Student: The target is an N-acetyltransferase domain-containing protein from an unclassified Salinivibrio.
Target sequence: METRLTFITPNTPEASAAAVQLRRAYSHLENGQKHFADICKMIANGEAGVYLAHDENTALYIVGETVGTDYHLLAVGGRGLRRGISALIAQAKKAGFKAIVWETAKRGVRRLQAVFDGVTVSQIEQGEGLPPLTMHKLEL
Starting binder, a 90-residue minibinder: MYEYSPEELRKGEEIKERLRPRIEKRVEELLSGSPEDLEEIFDKGFKPETADFSREELREMVYVVYDLVKDHPKKEQIMNYVGFYRKKKR

Folding the sequences together gives this model.
Amino acid sequence: METRLTFITPNTPEASAAAVQLRRAYSHLENGQKHFADICKMIANGEAGVYLAHDENTALYIVGETVGTDYHLLAVGGRGLRRGISALIAQAKKAGFKAIVWETAKRGVRRLQAVFDGVTVSQIEQGEGLPPLTMHKLEL
Amino acid sequence: MYEYSPEELRKGEEIKERLRPRIEKRVEELLSGSPEDLEEIFDKGFKPETADFSREELREMVYVVYDLVKDHPKKEQIMNYVGFYRKKKR
């Protein structure tokens, strides 16, 4: 069965279901409620979009945003990571994106490099005593 | 999830009312196209028509398109293109 990808429109019943699963990704963080509220604001303002990847064994909510020619993953929640992200990759290729990018610290996307081949990893210095950001990139 | 302020709701309704006739015309073009041609119809017709939209206008466009296609067999395909569409940063 082919995994379907469905855009979730803000402020619909589908968006309420998405919020339940996405909130779980933030439930154990010290400032999780604030981080989740920030993501919800980005979604409501049109800065980020939410997709549901689904089939018989997959129900993965994916939050991302366009940055230039790259699609940046901000959060994932639900089940079926391999099949869900594979469906997103297929759609992103069709839309003309050059890469999928994510930061290791983002919830739910931390281990995607273990699931997909060809992921490039790099570090970006943040200064001010902050640890470097570990960025992952999958060329499309 | 996010609760819009009364000002945001009022501005949103003004934007929807202003944009609806144009968006309806472009959605009709998308609905009349074949599934194989939707990307081309979107890129050649819909995307250039909306290239000048502000972020707020793009947000409200999503709601207008959703309302127009929510019961249509092409809903998923159309919303996926609209959802990936973003104005290039300026």

Tutor: Every structure and outcome we discuss is computed; no experiment has checked any of them.

Student: The first design is Y2K. Tyr2 sits in the binder's N-terminal loop and packs against the target's Lys41 and Ala44. Is Y2K likely to make the binder stickier toward the target?

Tutor: No, it is predicted to be much less sticky, so the starting design stays the reference. The model can't place this variant with confidence, so its new contacts can't be read. A likely reason is that Lys brings a positive charge close to the target's own Lys41.

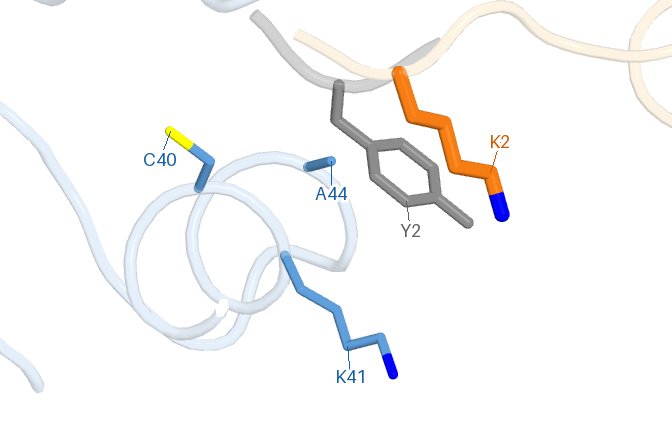
Y2K, with the old side chain in gray, the new one in orange and the target's Cys40, Lys41 and Ala44 in blue. These views use one predicted model apiece and draw its polar contacts as dashes; a bond that most other predictions lack is treated as absent in the text.

Student: Next is N80D + F84K, both on helix 4. Asn80 hydrogen-bonds through its side chain to the backbone of the target's Leu5 and Phe7, and through its own backbone to Tyr51. Phe84 packs among Tyr51, Tyr71, Gln91, Ala95 and Phe97, and its backbone also bonds to Tyr51. Statement: N80D + F84K would impair recognition of the target. True?

Tutor: True, recognition is predicted to be strongly impaired, and the reference stands. Again no reliable placement emerges. Lys84 probably fits poorly, as it puts a charge where an aromatic ring sat among mostly nonpolar residues, but the pair can't be untangled.

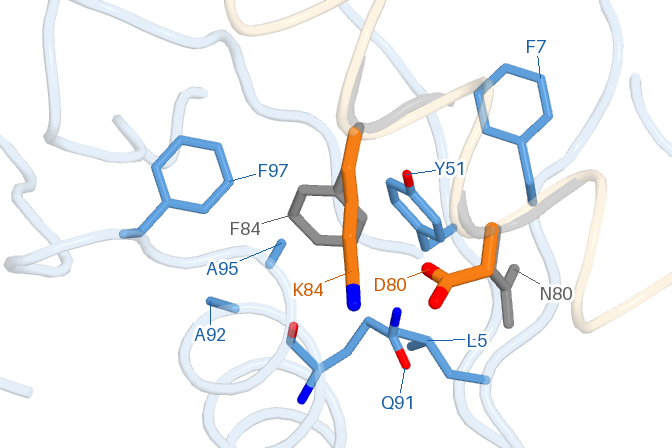
N80D + F84K laid onto the earlier design's pose, near the target's Leu5, Phe7, Tyr51, Gln91 and Phe97.

Student: Now M79V, also on helix 4. Met79 packs against the target's Phe7. Should M79V be avoided?

Tutor: Yes, predicted binding drops sharply, and the reference is unchanged. The variant's position is too uncertain to read contacts from. Val is shorter than Met, so it may fill the space beside Phe7 less well.

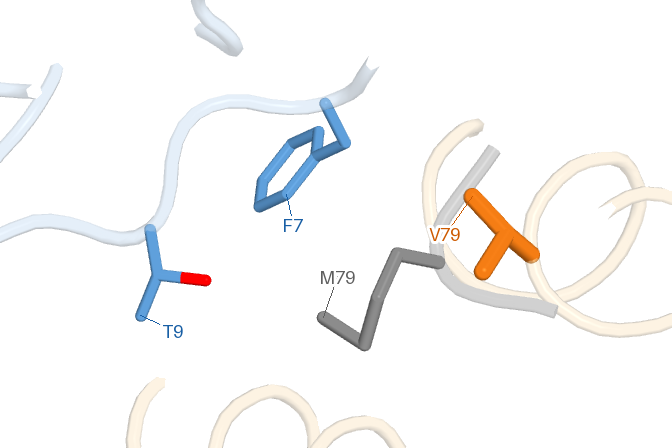
M79V beside the target's Phe7 and Thr9.

Student: Then G83Q + R86Y. Gly83 only grazes the target's Phe7 and Tyr51, while Arg86 packs on Thr66. Does G83Q + R86Y make the binder–target association less stable?

Tutor: Yes, the association is predicted to become far less stable, so the reference is kept. The model offers no trustworthy pose here either. Gln83 may need room that Gly, with no side chain, does not, though either mutation could be responsible.

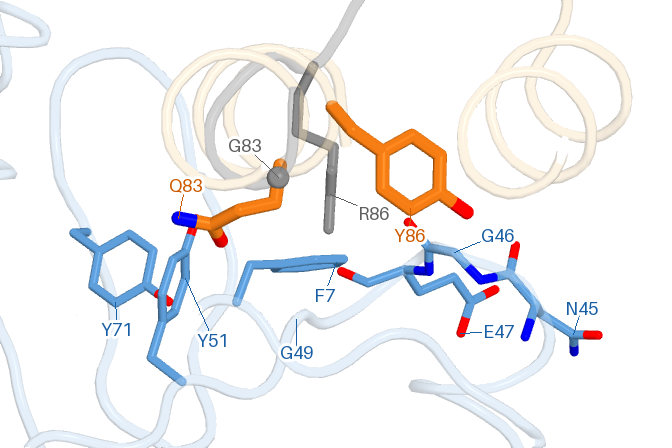
G83Q + R86Y laid onto the earlier design's pose, near the target's Phe7, Gly46, Tyr51 and Tyr71.

Student: The next design is Y2W + E76S. Tyr2 touches Lys41 and Ala44, as before. Glu76, on helix 4, forms a salt bridge with the target's Arg4 and a hydrogen bond with Thr6. Does binding survive Y2W + E76S intact?

Tutor: No, it is predicted to weaken, and the reference holds. Trp2 actually gains neighbors, packing on Ala15, Ala19, Cys40, Ile43 and Ala44, and its backbone bonds to Asn11. Ser76 keeps no steady contact. The likelier cost is the lost salt bridge, since Ser carries no charge to pair with Arg4, but the two mutations aren't separated.

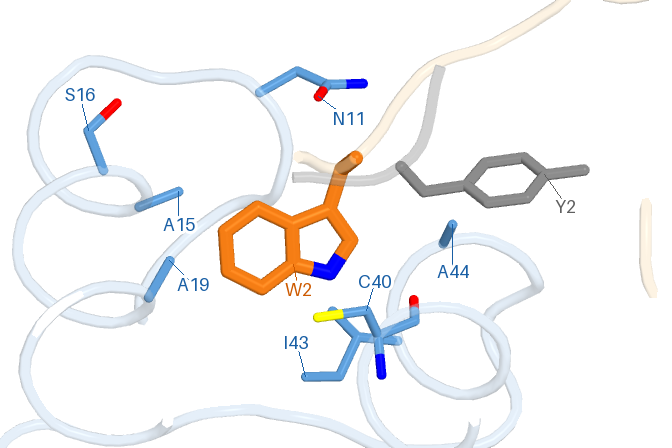
Y2W near the target's Asn11, Ala15, Ala19, Cys40, Ile43 and Ala44.

Student: Next comes S32A + V64I + F84Y. Ser32 and Val64 have no steady contact with the target; Phe84 sits against Tyr51, Tyr71, Gln91, Ala95 and Phe97. I'm tempted to drop S32A + V64I + F84Y from the panel. Would that mean missing a better binder?

Tutor: Yes, keep it; it is predicted to bind better, and it becomes the new reference. Tyr84 still packs on Tyr51 and Gln91, gives up its other neighbors, and its side chain now hydrogen-bonds to Leu5's backbone. Elsewhere, the binder's Tyr66 gains a hydrogen bond to Glu14. Tyr84's hydroxyl plausibly helps by adding a polar partner while keeping the ring, but the three mutations share the credit.

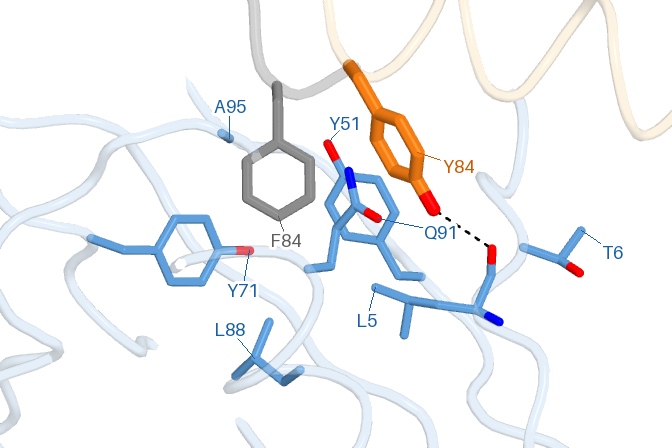
F84Y near the target's Leu5, Tyr51, Tyr71, Gln91 and Ala95.

Student: On that reference, R59K + R86T. Arg59, on helix 3, packs on the target's Asn45. Arg86 now packs on Phe7, and its side chain bonds to Gly46's backbone. Is R59K + R86T likely to make the binder stickier toward the target?

Tutor: Yes, likely stickier by prediction, and this design takes over as the reference. Lys59 keeps Asn45. Thr86 loses steady contact, but neighboring Lys87 now packs on Phe7, Ala48 and Gly49. The smaller Thr may simply leave room for Lys87, though this design doesn't show which mutation matters.

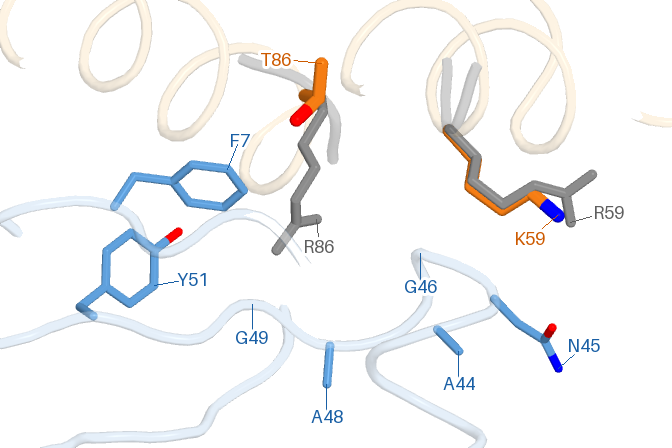
R59K + R86T near the target's Phe7, Asn45, Gly46, Ala48 and Gly49.

Student: Now K87M alone. Lys87 packs on the target's Phe7, Gly46, Ala48 and Gly49, and its backbone bonds to Thr66. Statement: K87M would impair recognition of the target. True?

Tutor: Not true; recognition is predicted to improve, and K87M joins the reference. Met87 keeps the backbone bond to Thr66 but packs on Tyr51, Tyr71, Gln91 and Phe97 instead. A flexible, uncharged side chain probably suits these aromatic rings better than Lys does.

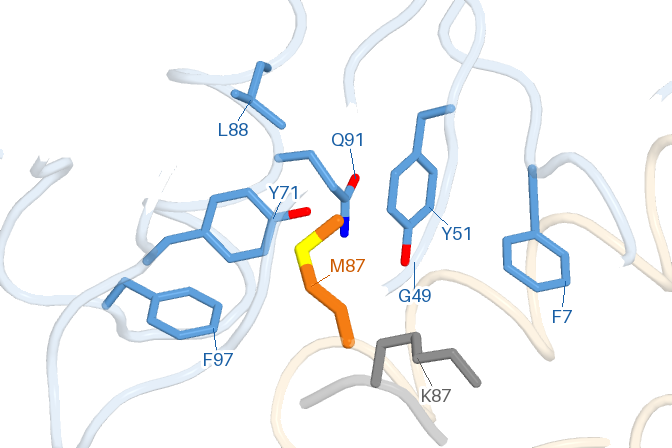
K87M near the target's Tyr51, Tyr71, Gln91 and Phe97.

Student: Next, Y84F + M87L. In the reference, Tyr84 bonds to Leu5's backbone and packs on Gln91, while Met87 has the contacts you just gave. Should Y84F + M87L be avoided?

Tutor: Yes, predicted binding drops, so the reference remains. Phe84 packs on Leu5, Tyr51 and Gln91, but has no hydroxyl to bond with Leu5's backbone, which may be part of the cost. Leu87 moves to Ala48, Glu65 and Tyr71, losing Tyr51, Gln91 and Phe97. The shares of blame stay unknown.

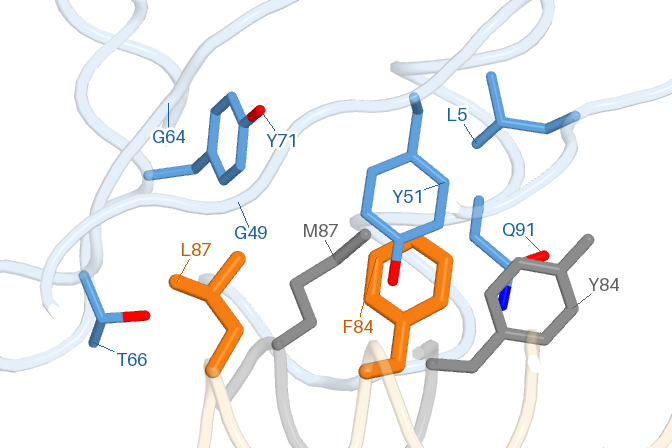
Y84F + M87L near the target's Leu5, Tyr51, Thr66, Tyr71 and Gln91.

Student: Y2K returns, this time on the current reference. Here Tyr2 packs on Lys41 and Ala44, and its backbone bonds to Asn11. Does Y2K make the binder–target association less stable?

Tutor: Yes, much less stable by prediction, and the reference stays put. This time the contacts can be read: Lys2 keeps only Ala44. Repulsion between Lys2 and the target's Lys41 remains a sensible explanation.

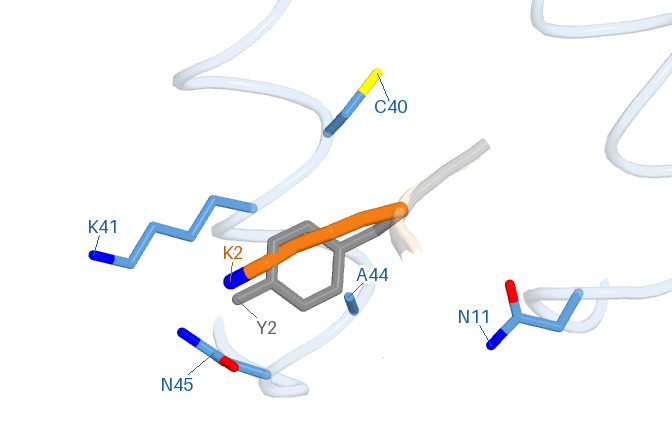
Y2K on the later reference, near the target's Asn11, Lys41 and Ala44.

Student: Next is R55H + E76Y. Arg55, on helix 3, packs on the target's Gly46 and Glu47; Glu76 still has its salt bridge with Arg4 and hydrogen bond to Thr6. Does binding survive R55H + E76Y intact?

Tutor: No, it is predicted to weaken greatly, and the reference is retained. His55 keeps both neighbors and adds a side-chain bond to Asn45's backbone. Tyr76 only packs on Thr6. Losing the negative charge opposite Arg4 is the likelier problem, though the design doesn't prove it.

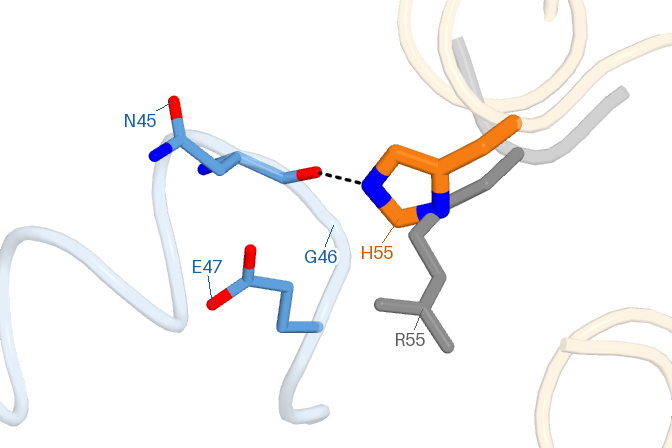
R55H near the target's Asn45, Gly46 and Glu47.

Student: Then Y4K. Tyr4, in the N-terminal loop, packs on the target's Ala44 and bonds through its side chain to that residue's backbone. I'm tempted to drop Y4K from the panel. Would that mean missing a better binder?

Tutor: No, drop it; binding is predicted to decline steeply, and the reference doesn't change. Lys4 holds no steady contact, and the binder's Arg55 also loses Gly46 and Glu47. Lys lacks the aromatic ring that Tyr4 rests on Ala44, which probably matters.

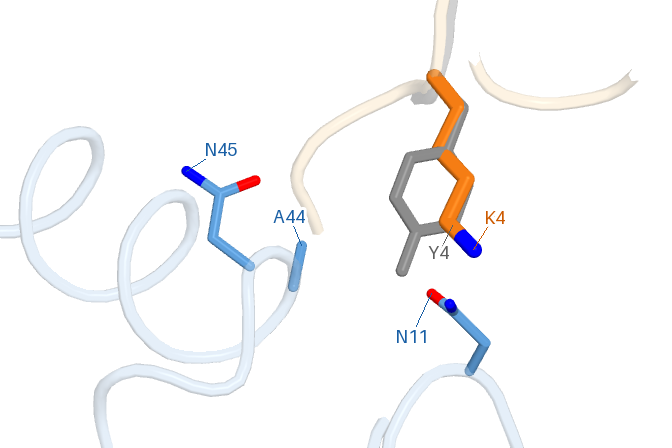
Y4K near the target's Asn11, Ala44 and Asn45.

Student: Now K59H + V62H + E76Y. Lys59 packs on the target's Asn45 and Gly46, Val62 on Phe7, and Glu76 pairs with Arg4. Is K59H + V62H + E76Y likely to make the binder stickier toward the target?

Tutor: No, it is predicted to be far less sticky, and the reference survives. His59 keeps its neighbors and bonds to Ala44's backbone. His62 leaves Phe7 for Thr9 and Pro10, and Tyr76 retains only Thr6. Polar His probably suits Phe7 less than Val does, but three mutations changed together.

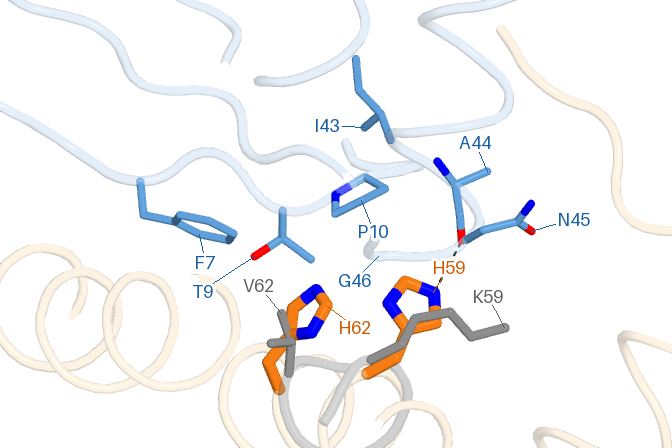
K59H + V62H near the target's Phe7, Thr9, Pro10, Ala44, Asn45 and Gly46.

Student: Y84S comes next, by itself. Tyr84 bonds to Leu5's backbone and packs on Gln91. Statement: Y84S would impair recognition of the target. True?

Tutor: True, recognition is predicted to be impaired, plainly though not drastically, and the reference stays. Ser84 merely brushes Tyr51, and the binder's Val62 and Met79 lose Phe7. Ser is probably too small to replace the Tyr ring.

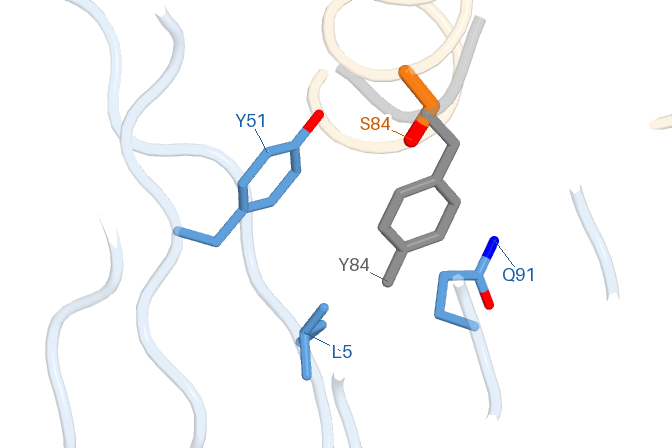
Y84S near the target's Leu5, Tyr51 and Gln91.

Student: What about K59R? Lys59 packs on the target's Asn45 and Gly46. Should K59R be avoided?

Tutor: Not necessarily; it's predicted to be neutral, and the reference keeps Lys59. Arg59 still packs on Asn45 but not Gly46. Both side chains are long and positively charged, which likely explains the small difference.

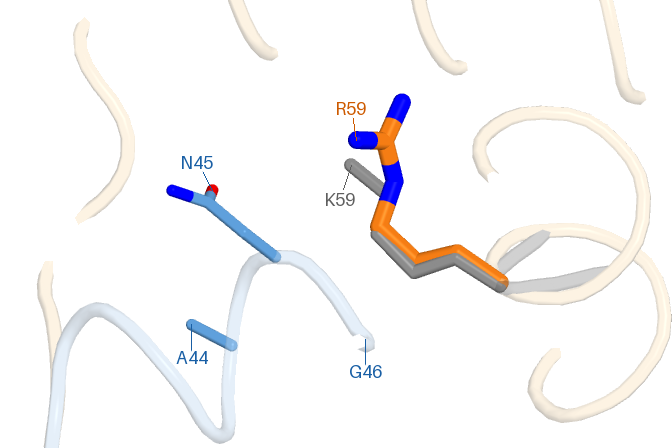
K59R near the target's Ala44, Asn45 and Gly46.

Student: Next, Y4M + M87Y. Tyr4 holds Ala44, and Met87 packs on Tyr51, Tyr71, Gln91 and Phe97. Does Y4M + M87Y make the binder–target association less stable?

Tutor: Yes, far less stable by prediction, so the reference is kept. The whole binder shifts on the target. Met4 has no steady contact, while Tyr87 packs on Phe7, Gly46, Ala48 and Gly49. As with Lys4, the missing aromatic ring at position 4 may be to blame, but M87Y could contribute.

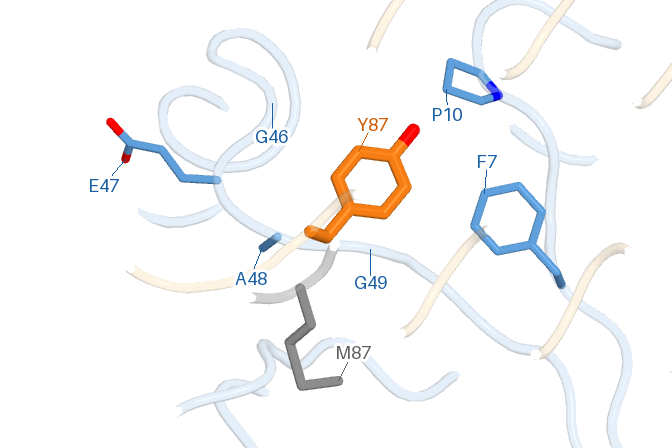
M87Y, with the old binder laid onto the new pose, near the target's Phe7, Gly46, Ala48 and Gly49.

Student: And Y63H + N80M + K88I? Tyr63, on helix 3, packs on the target's Thr9 and Pro10 and hydrogen-bonds to Asn11. Asn80 packs on Thr6 and bonds through its side chain to Phe7's backbone. Lys88 packs on Phe97. Does binding survive Y63H + N80M + K88I intact?

Tutor: No, it is predicted to weaken badly, and the reference is unchanged. His63 keeps only Pro10. Met80 packs on more residues, namely Leu5, Thr6, Tyr51 and Gln91, but its nonpolar side chain can't replace Asn80's hydrogen bond, a plausible part of the loss. Ile88 still meets Phe97.

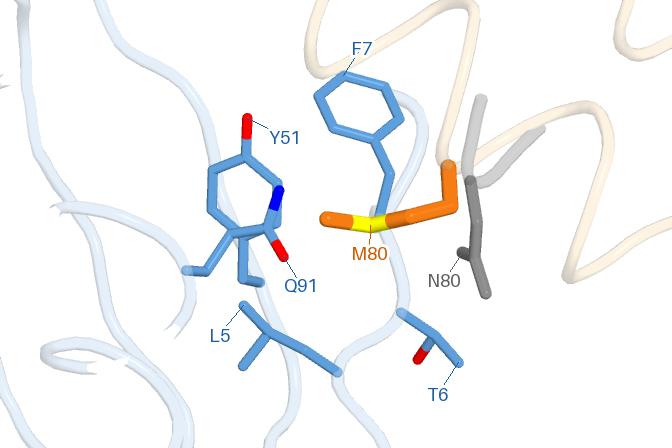
N80M near the target's Leu5, Thr6, Phe7, Tyr51 and Gln91.

Student: So which design ends up on top?

Tutor: The one that gained K87M. Relative to the start it carries S32A + R59K + V64I + F84Y + R86T + K87M, and it is predicted to bind far better.
Best design: MYEYSPEELRKGEEIKERLRPRIEKRVEELLAGSPEDLEEIFDKGFKPETADFSREELKEMVYIVYDLVKDHPKKEQIMNYVGYYTMKKR

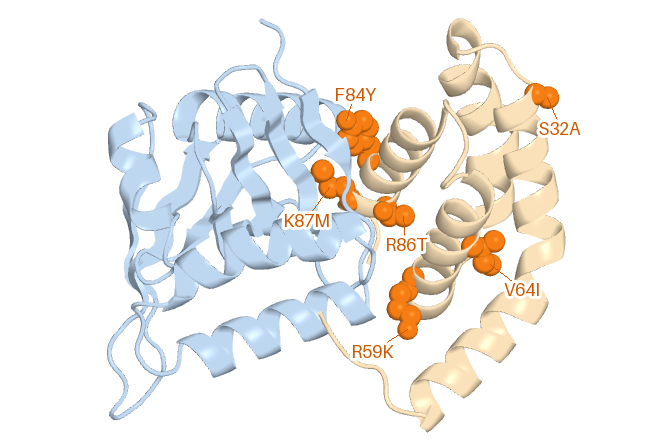
The whole complex, with the target in pale blue, the binder in pale orange and the side chains that differ from the start as orange spheres.

Student: What does this target want from a binder, then?

Tutor: The predictions favor aromatic side chains in the N-terminal loop: Tyr2 by Lys41 and Ala44, and Tyr4 on Ala44. Lys fails at both when tested alone. Trp2 remains open, because it came with E76S.

On helix 4, they favor Met79 against Phe7, where Val alone does much worse, and Tyr84, where Ser alone does worse. Phe84 looks weaker than Tyr84 too, but that comparison included M87L. At position 87, Met beats Lys in a clean test, which suits the target's Tyr51, Tyr71 and Phe97; Leu and Tyr appear only in losing combinations.

Student: And the charged and polar positions?

Tutor: Keep an acid at position 76 to pair with Arg4. Every design without Glu76 is predicted to be worse, though each changed something else as well. Asn80 and Tyr63, with their hydrogen bonds, and Val62 against Phe7 also look worth keeping, on similarly shared evidence. Position 59 is forgiving, since Lys and Arg score alike beside Asn45.

What to avoid is a positive charge near Lys41, or a small side chain where Tyr84 sits. Don't judge by contact alone, either: Met80 and Trp2 both touched more of the target in designs predicted to bind less well.